Engineer: Which surface of the target does this antibody Fv cover? The target is a predicted transcriptional regulator from Eggerthellaceae, possibly one domain of it.

Target: MDIRKALGLRIKELREERDLPQRAFAEASGLDRSYLAAIENGQINVGIKTVERIAAGFGISVEQLFKGI

Starting Fv: VH: QVQLVQSGAEVKKPGASVKVSCKASGYDFNAYVLHWVRQAPGQGLEWMGRIFPGISYTKYAPRLQDRVTMTRDTSTSTVYMELSSLRSEDTAVYYCARDESGKGIAYWGQGTTVTVSS VL: DVVMTQSPLSLPVTLGQPASISCKSSQSLLDSKGHTFLHWFQQRPGQSPRRLIYKVSNRASGVPDRFSGSGSGTDFTLKISRVEAEDVGVYYCMQRLNGLRTFGQGTRLEIK

Co-folded model of the target and the binder:
Amino acid sequence: MDIRKALGLRIKELREERDLPQRAFAEASGLDRSYLAAIENGQINVGIKTVERIAAGFGISVEQLFKGI
Amino acid sequence: QVQLVQSGAEVKKPGASVKVSCKASGYDFNAYVLHWVRQAPGQGLEWMGRIFPGISYTKYAPRLQDRVTMTRDTSTSTVYMELSSLRSEDTAVYYCARDESGKGIAYWGQGTTVTVSS
Amino acid sequence: DVVMTQSPLSLPVTLGQPASISCKSSQSLLDSKGHTFLHWFQQRPGQSPRRLIYKVSNRASGVPDRFSGSGSGTDFTLKISRVEAEDVGVYYCMQRLNGLRTFGQGTRLEIK
Repeated sequence: MDIRKALGLRIKELREERDLPQRAFAEASGLDRSYLAAIENGQINVGIKTVERIAAGFGISVEQLFKGI
Repeated sequence: QVQLVQSGAEVKKPGASVKVSCKASGYDFNAYVLHWVRQAPGQGLEWMGRIFPGISYTKYAPRLQDRVTMTRDTSTSTVYMELSSLRSEDTAVYYCARDESGKGIAYWGQGTTVTVSS
Repeated sequence: DVVMTQSPLSLPVTLGQPASISCKSSQSLLDSKGHTFLHWFQQRPGQSPRRLIYKVSNRASGVPDRFSGSGSGTDFTLKISRVEAEDVGVYYCMQRLNGLRTFGQGTRLEIK
């Protein structure tokens, strides 16, 4: 599987497991909502700084964000 | 090991507010949803709402949303539940409990008795 | 609101006999991804609730294999193959379909 798709699915899974609306999580992570949607759909080659923001928003490490990828 | 330790029993008059604390330890506080569930004497469990401490995102039961507020303090790994405009029917044991990310509610606090009487 | 209805509300059982508790939801609990977040809890007298079964049929750690869960859609069942004295308590189902959680009314299991 393409790593962009794998990361996007992982992010969506973590967000939905926590009942976090896409808008609320994007806002808290300093991301535009449409940009987060594109990330979750595997459409973005995400930079490492954005990966750090997403992990911080979930309260997990970058290592844990990539668990299973 | 995961522990959830709640504040002590409270006695309140109708119209007052109560704020119950739940101190978490043994896990990454910001990474797990924390619920509040109450149980009136002789009655079943009632879900009140939940908070995700990582971004302080809350969702409340519709019956209570006008009276309940959940907050957290990440420096002390503590969640608070405040219920305002108390009535006698709010007399209950109040539990905080940690979600297991889709595997239900796995860890429960010891409960806090709140008694509302005139 | 998804209403969870348990039956029976009171369940006297002879030691060593099977017990079965029904939980029915007012709408299907099958989500758009094919998951069903239906959970079972046990509350022994004077104690906090404890998780028994998650996602219909998965036993939580430390739960004896005499407990099993089954069902789909709107109809779910908790079974105890042989009731022991320690099983006395109240059993609750809970759902989270739309992010809101609701419990069934509870089923009180007693040894007769």

Analyst: It covers a charged stretch, Glu16 to Asp19, and an adjoining nonpolar patch that includes Leu20, Pro21, Ala24, Phe25, Ala28 and Phe58. Numbering runs sequentially along each chain. Structures and outcomes alike come from computation, with no assay behind them.

Engineer: What does methionine in place of heavy-chain Ile55 do?

Analyst: It ranks far lower than the starting design, which remains the parent, our best so far. In CDR-H2, Ile55 rests against target Leu20, Phe25, Ala28 and Gly57. The variant has no reliable pose, so a preference for compact, branched side chains is only an inference.

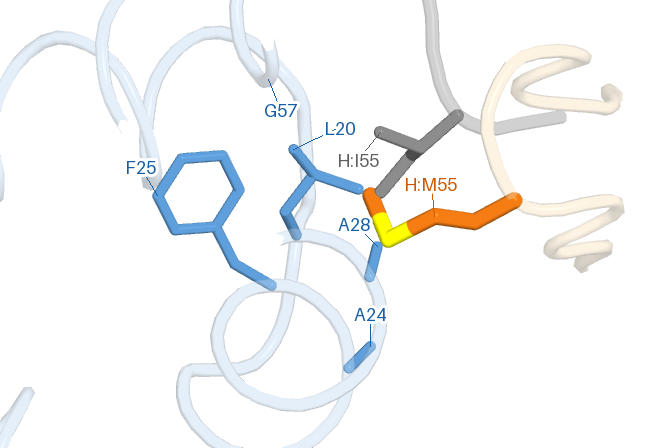
Methionine (orange) in place of heavy-chain Ile55 (gray), with target Leu20, Phe25, Ala28 and Gly57 (blue). Each close-up shows one of several predicted models, with close polar atoms joined by dashes; a bond that most other predictions lack is treated as absent in the text.

Engineer: And phenylalanine in place of heavy-chain Ser101?

Analyst: Predicted binding is greatly improved, and this becomes the parent. The CDR-H3 serine meets only target Glu17, while the ring also reaches Arg18, plausibly covering the nonpolar stems of both. Light-chain Arg96 trades a hydrogen bond to target Glu17's backbone for a salt bridge with Asp19.

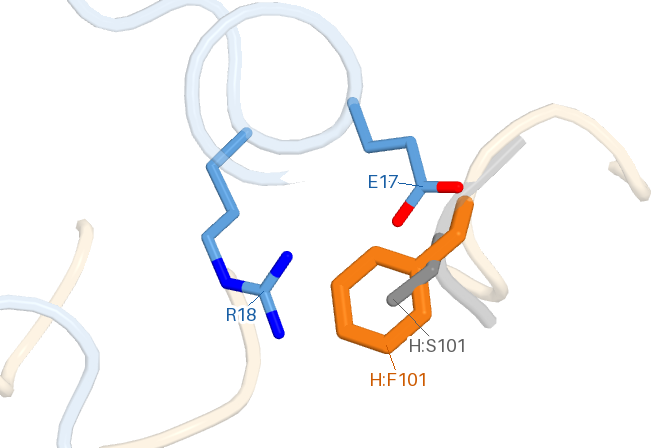
Phenylalanine in place of heavy-chain Ser101, with target Glu17 and Arg18.

Engineer: What about heavy-chain isoleucine in place of Tyr57, asparagine in place of Asp99 and isoleucine in place of Phe101?

Analyst: Together they are predicted to be strongly deleterious, and are dropped. In the parent, Tyr57 covers target Leu20, Pro21 and Ala24, Phe101 covers Glu17 and Arg18, and Asp99 grazes Glu17. Losing two rings may matter, but the variant cannot be placed reliably and no mutation is isolated.

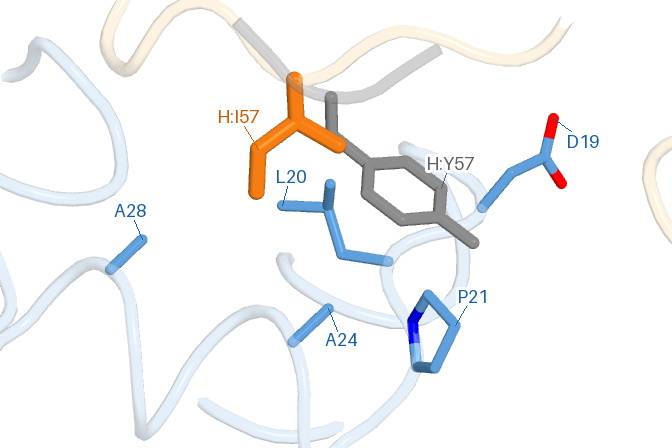
Isoleucine in place of heavy-chain Tyr57, with target Leu20, Pro21 and Ala24.

Engineer: How does alanine in place of heavy-chain Gly54 fare?

Analyst: It ranks higher and is carried forward. The CDR-H2 glycine only brushes target Gly57, whereas alanine sits against Phe58. Its methyl group probably fills a small nonpolar gap.

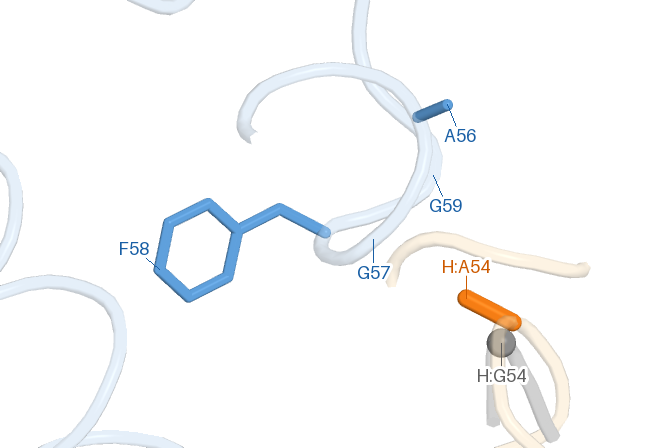
Alanine in place of heavy-chain Gly54, with target Gly57 and Phe58.

Engineer: And heavy-chain tyrosine in place of Arg50, with histidine in place of both Asp99 and Phe101?

Analyst: Predicted binding is reduced, so the parent stays. Arg50 hydrogen-bonds to the target backbone at Arg18 and Asp19; tyrosine bonds to and rests on Asp19 alone. His101 meets target Glu17 but misses Arg18, and position 99 remains marginal. A looser hold on Arg18 may explain the combined loss.

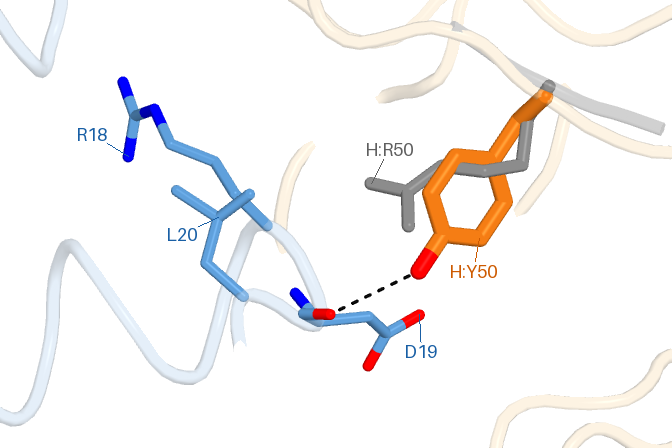
Tyrosine in place of heavy-chain Arg50, with target Arg18, Asp19 and Leu20.

Engineer: What happens with valine in place of heavy-chain Ala31?

Analyst: It ranks lower and is discarded. Either residue hydrogen-bonds to target Arg18 through its own backbone, so the contacts don't explain this. A branched side chain may be awkward at this CDR-H1 position.

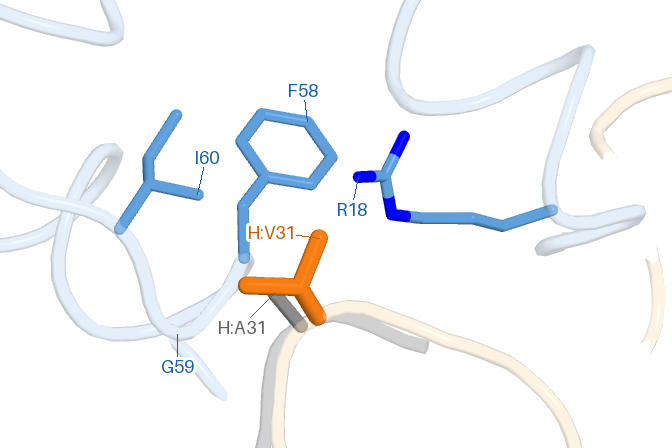
Valine in place of heavy-chain Ala31, with target Arg18, Phe58 and Gly59.

Engineer: What about heavy-chain asparagine in place of Asp28, leucine in place of Asn30 and histidine in place of Phe101?

Analyst: The set is predicted to be beneficial and becomes the parent. Asn28 hydrogen-bonds to target Gly59's backbone, where aspartate has no lasting contact. Leu30 leans on Gly59, which asparagine only skims. His101 still covers target Glu17 and Arg18, adding a hydrogen bond to Arg18. Light-chain Arg96 gains a bond to target Glu16's backbone, while heavy-chain Ile55 loses target Leu20. No single mutation can take the credit.

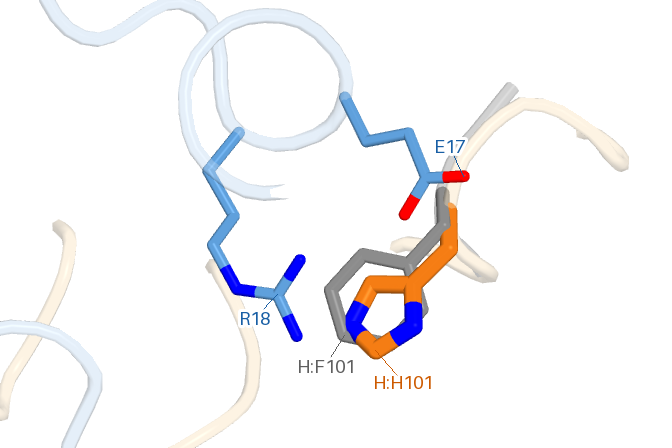
Histidine in place of heavy-chain Phe101, with target Glu17 and Arg18.

Engineer: And methionine in place of heavy-chain Leu30?

Analyst: Predicted binding is unchanged, and leucine stays. Both lie against target Gly59, suggesting that either nonpolar side chain serves.

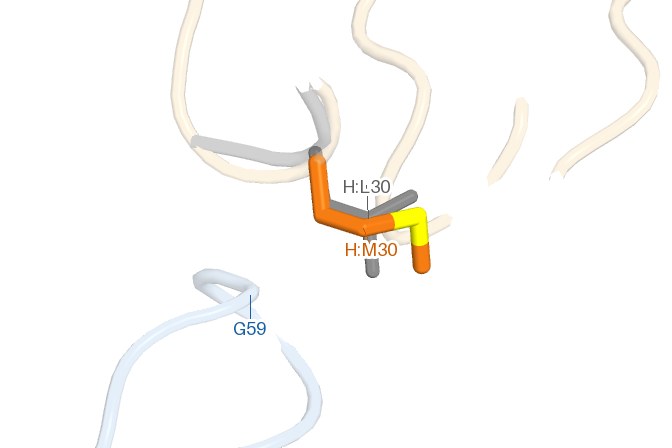
Methionine in place of heavy-chain Leu30, with target Gly59.

Engineer: This round has heavy-chain serine in place of Val33, alanine in place of Ser56 and glycine in place of His101. How does it rank?

Analyst: About level with the parent, which stays. Positions 33 and 101 let go of target Arg18, as does heavy-chain Ala31, and position 56 stays uninvolved. Heavy-chain Arg50 takes over a salt bridge to target Asp19 from light-chain Arg96, which bonds to target Glu17's backbone. That rearrangement may compensate.

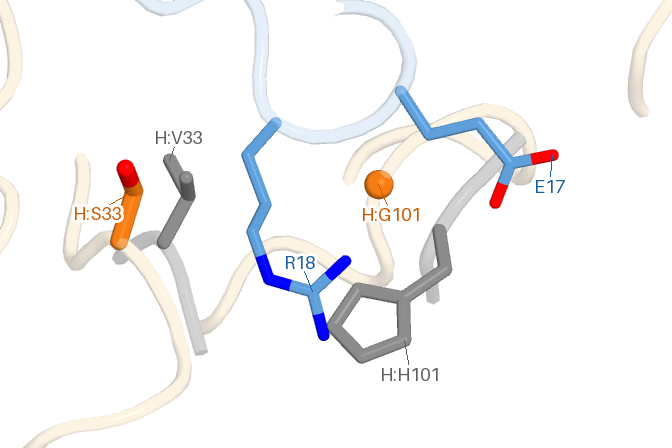
Heavy-chain glycine in place of His101 and serine in place of Val33, with target Glu17 and Arg18.

Engineer: What does lysine in place of light-chain Arg101 do?

Analyst: It is predicted to be neutral and isn't kept. This CDR-L3 position loses its salt bridge to target Asp19, perhaps tolerably because light-chain Arg96 also pairs with that carboxylate.

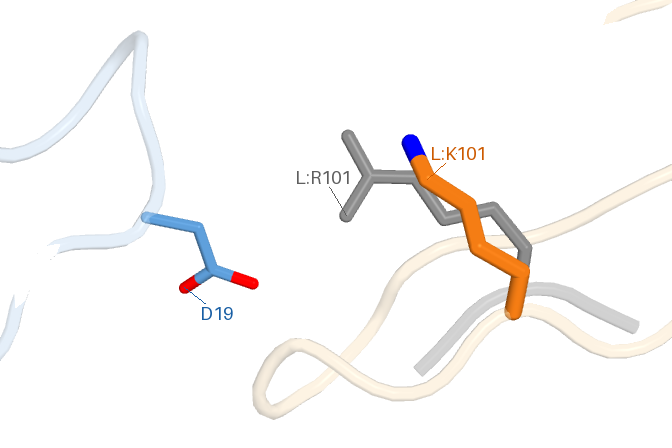
Lysine in place of light-chain Arg101, with target Asp19.

Engineer: And asparagine in place of light-chain Lys33?

Analyst: The ranking hardly moves, so lysine stays. A salt bridge from CDR-L1 to target Glu16 becomes a hydrogen bond, suggesting that the charge is dispensable.

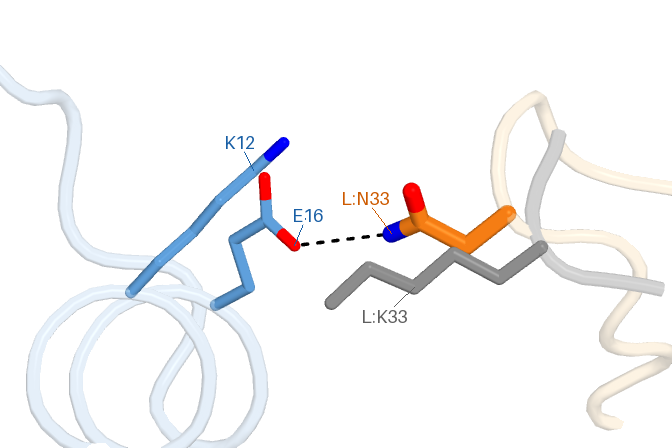
Asparagine in place of light-chain Lys33, with target Lys12 and Glu16.

Engineer: How about tyrosine in place of light-chain Arg101?

Analyst: Predicted binding is unchanged, as is the parent. A hydrogen bond replaces the salt bridge to target Asp19, and light-chain Arg96 loses its bridge too, though it still touches that residue. New bonds from Arg96 and heavy-chain Gly102 to target Glu17's backbone may offset this.

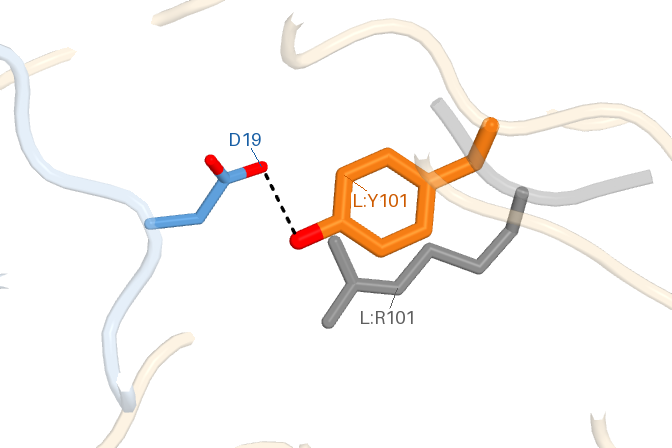
Tyrosine in place of light-chain Arg101, with target Asp19.

Engineer: And lysine in place of light-chain Gly99?

Analyst: It ranks about the same and isn't adopted. Glycine scarcely reaches target Asp19, while lysine lies along Asp19 and Pro21. The extra contact brings no evident advantage.

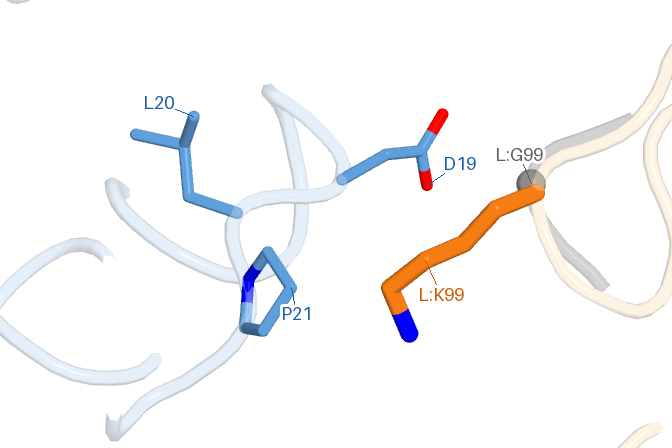
Lysine in place of light-chain Gly99, with target Asp19, Leu20 and Pro21.

Engineer: What about heavy-chain serine in place of Val33, asparagine in place of His101 and phenylalanine in place of Gly102?

Analyst: The combination is predicted to be neutral, so the parent stands. Heavy-chain positions 31, 33 and 101 largely release target Arg18, while Asn101 and the newly engaged Phe102 rest on Glu17. That contact, and a salt bridge from heavy-chain Arg50 to target Asp19, may balance the loss.

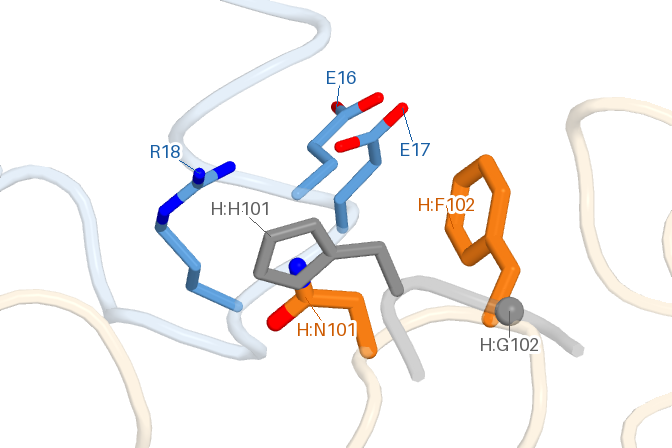
Heavy-chain asparagine in place of His101 and phenylalanine in place of Gly102, with target Glu16, Glu17 and Arg18.

Engineer: And heavy-chain isoleucine in place of Phe52 and threonine in place of Ile55, plus serine in place of light-chain Arg96?

Analyst: Predicted binding is sharply reduced, and the set is dropped. In the parent, Phe52 contacts target Arg18, Leu20 and Phe58; Ile55 meets Phe25, Ala28 and Gly57; Arg96 holds Glu16 and Asp19. Poorer nonpolar coverage is plausible, but with three mutations and no trustworthy pose, the cause is uncertain.

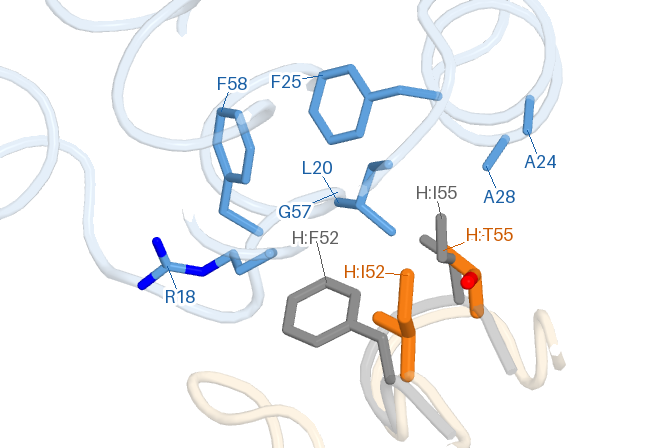
Heavy-chain isoleucine in place of Phe52 and threonine in place of Ile55, overlaid on the parent's pose, with target Leu20, Phe25 and Phe58.

Engineer: What does tyrosine in place of light-chain Arg96 do?

Analyst: It ranks level with the parent, which stays. The bond to target Glu16's backbone and the bridge to Asp19 both vanish, and tyrosine makes no lasting contact, so those interactions appear expendable.

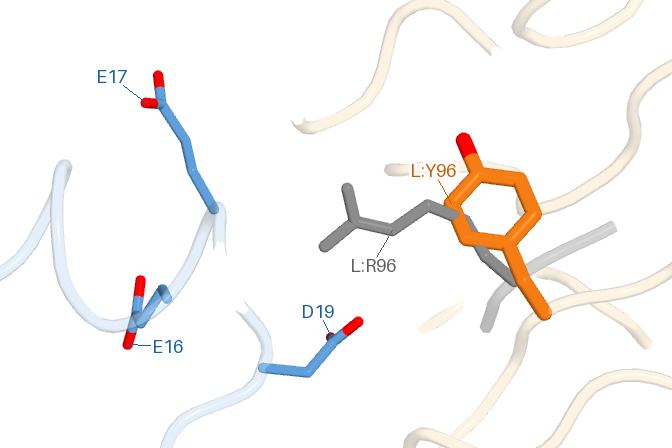
Tyrosine in place of light-chain Arg96, with target Glu16, Glu17 and Asp19.

Engineer: And heavy-chain isoleucine in place of Leu34 and glycine in place of His101, with threonine in place of light-chain Leu100?

Analyst: Predicted binding is unchanged, and none is kept. Positions 34 and 100 have no lasting target contact either way. Glycine gives up target Arg18 and only grazes Glu17; the contacts don't explain why that is tolerated.

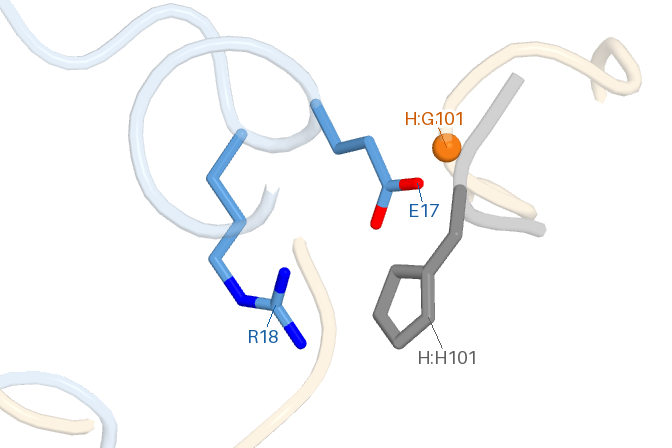
Glycine in place of heavy-chain His101, with target Glu17 and Arg18.

Engineer: Which design is best overall?

Analyst: The round seven design, carrying heavy-chain Asn28, Leu30, Ala54 and His101. It ranks far higher than the start, with a confidently predicted interface.

Final Fv: VH: QVQLVQSGAEVKKPGASVKVSCKASGYNFLAYVLHWVRQAPGQGLEWMGRIFPAISYTKYAPRLQDRVTMTRDTSTSTVYMELSSLRSEDTAVYYCARDEHGKGIAYWGQGTTVTVSS VL: DVVMTQSPLSLPVTLGQPASISCKSSQSLLDSKGHTFLHWFQQRPGQSPRRLIYKVSNRASGVPDRFSGSGSGTDFTLKISRVEAEDVGVYYCMQRLNGLRTFGQGTRLEIK

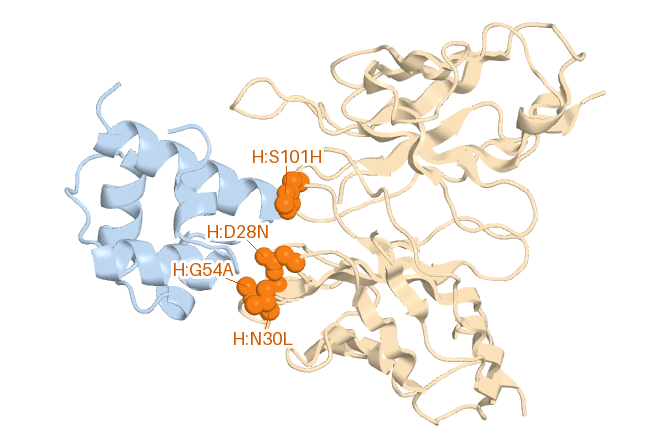
The final complex, with the target pale blue, the binder pale orange and side chains differing from the start as orange spheres.

Engineer: What does this target want from a binder?

Analyst: The predictions favor a nonpolar CDR-H2 over the target patch around Leu20 and Phe58: branched Ile55, small Ala54, and rings at 52 and 57, though those rings are changed only in combinations. They also favor small heavy-chain Ala31 and, as a group with His101, a neutral hydrogen-bonding residue at 28 and a nonpolar one at 30 beside target Gly59.

A ring at heavy-chain 101 is strongly favored over serine in the starting design, yet later combinations tolerate glycine or asparagine, so its value seems to depend on context. Light-chain salt bridges look individually replaceable. The predictions argue against methionine at heavy-chain 55, valine at 31, and combinations that strip CDR-H2 of its rings or Arg50.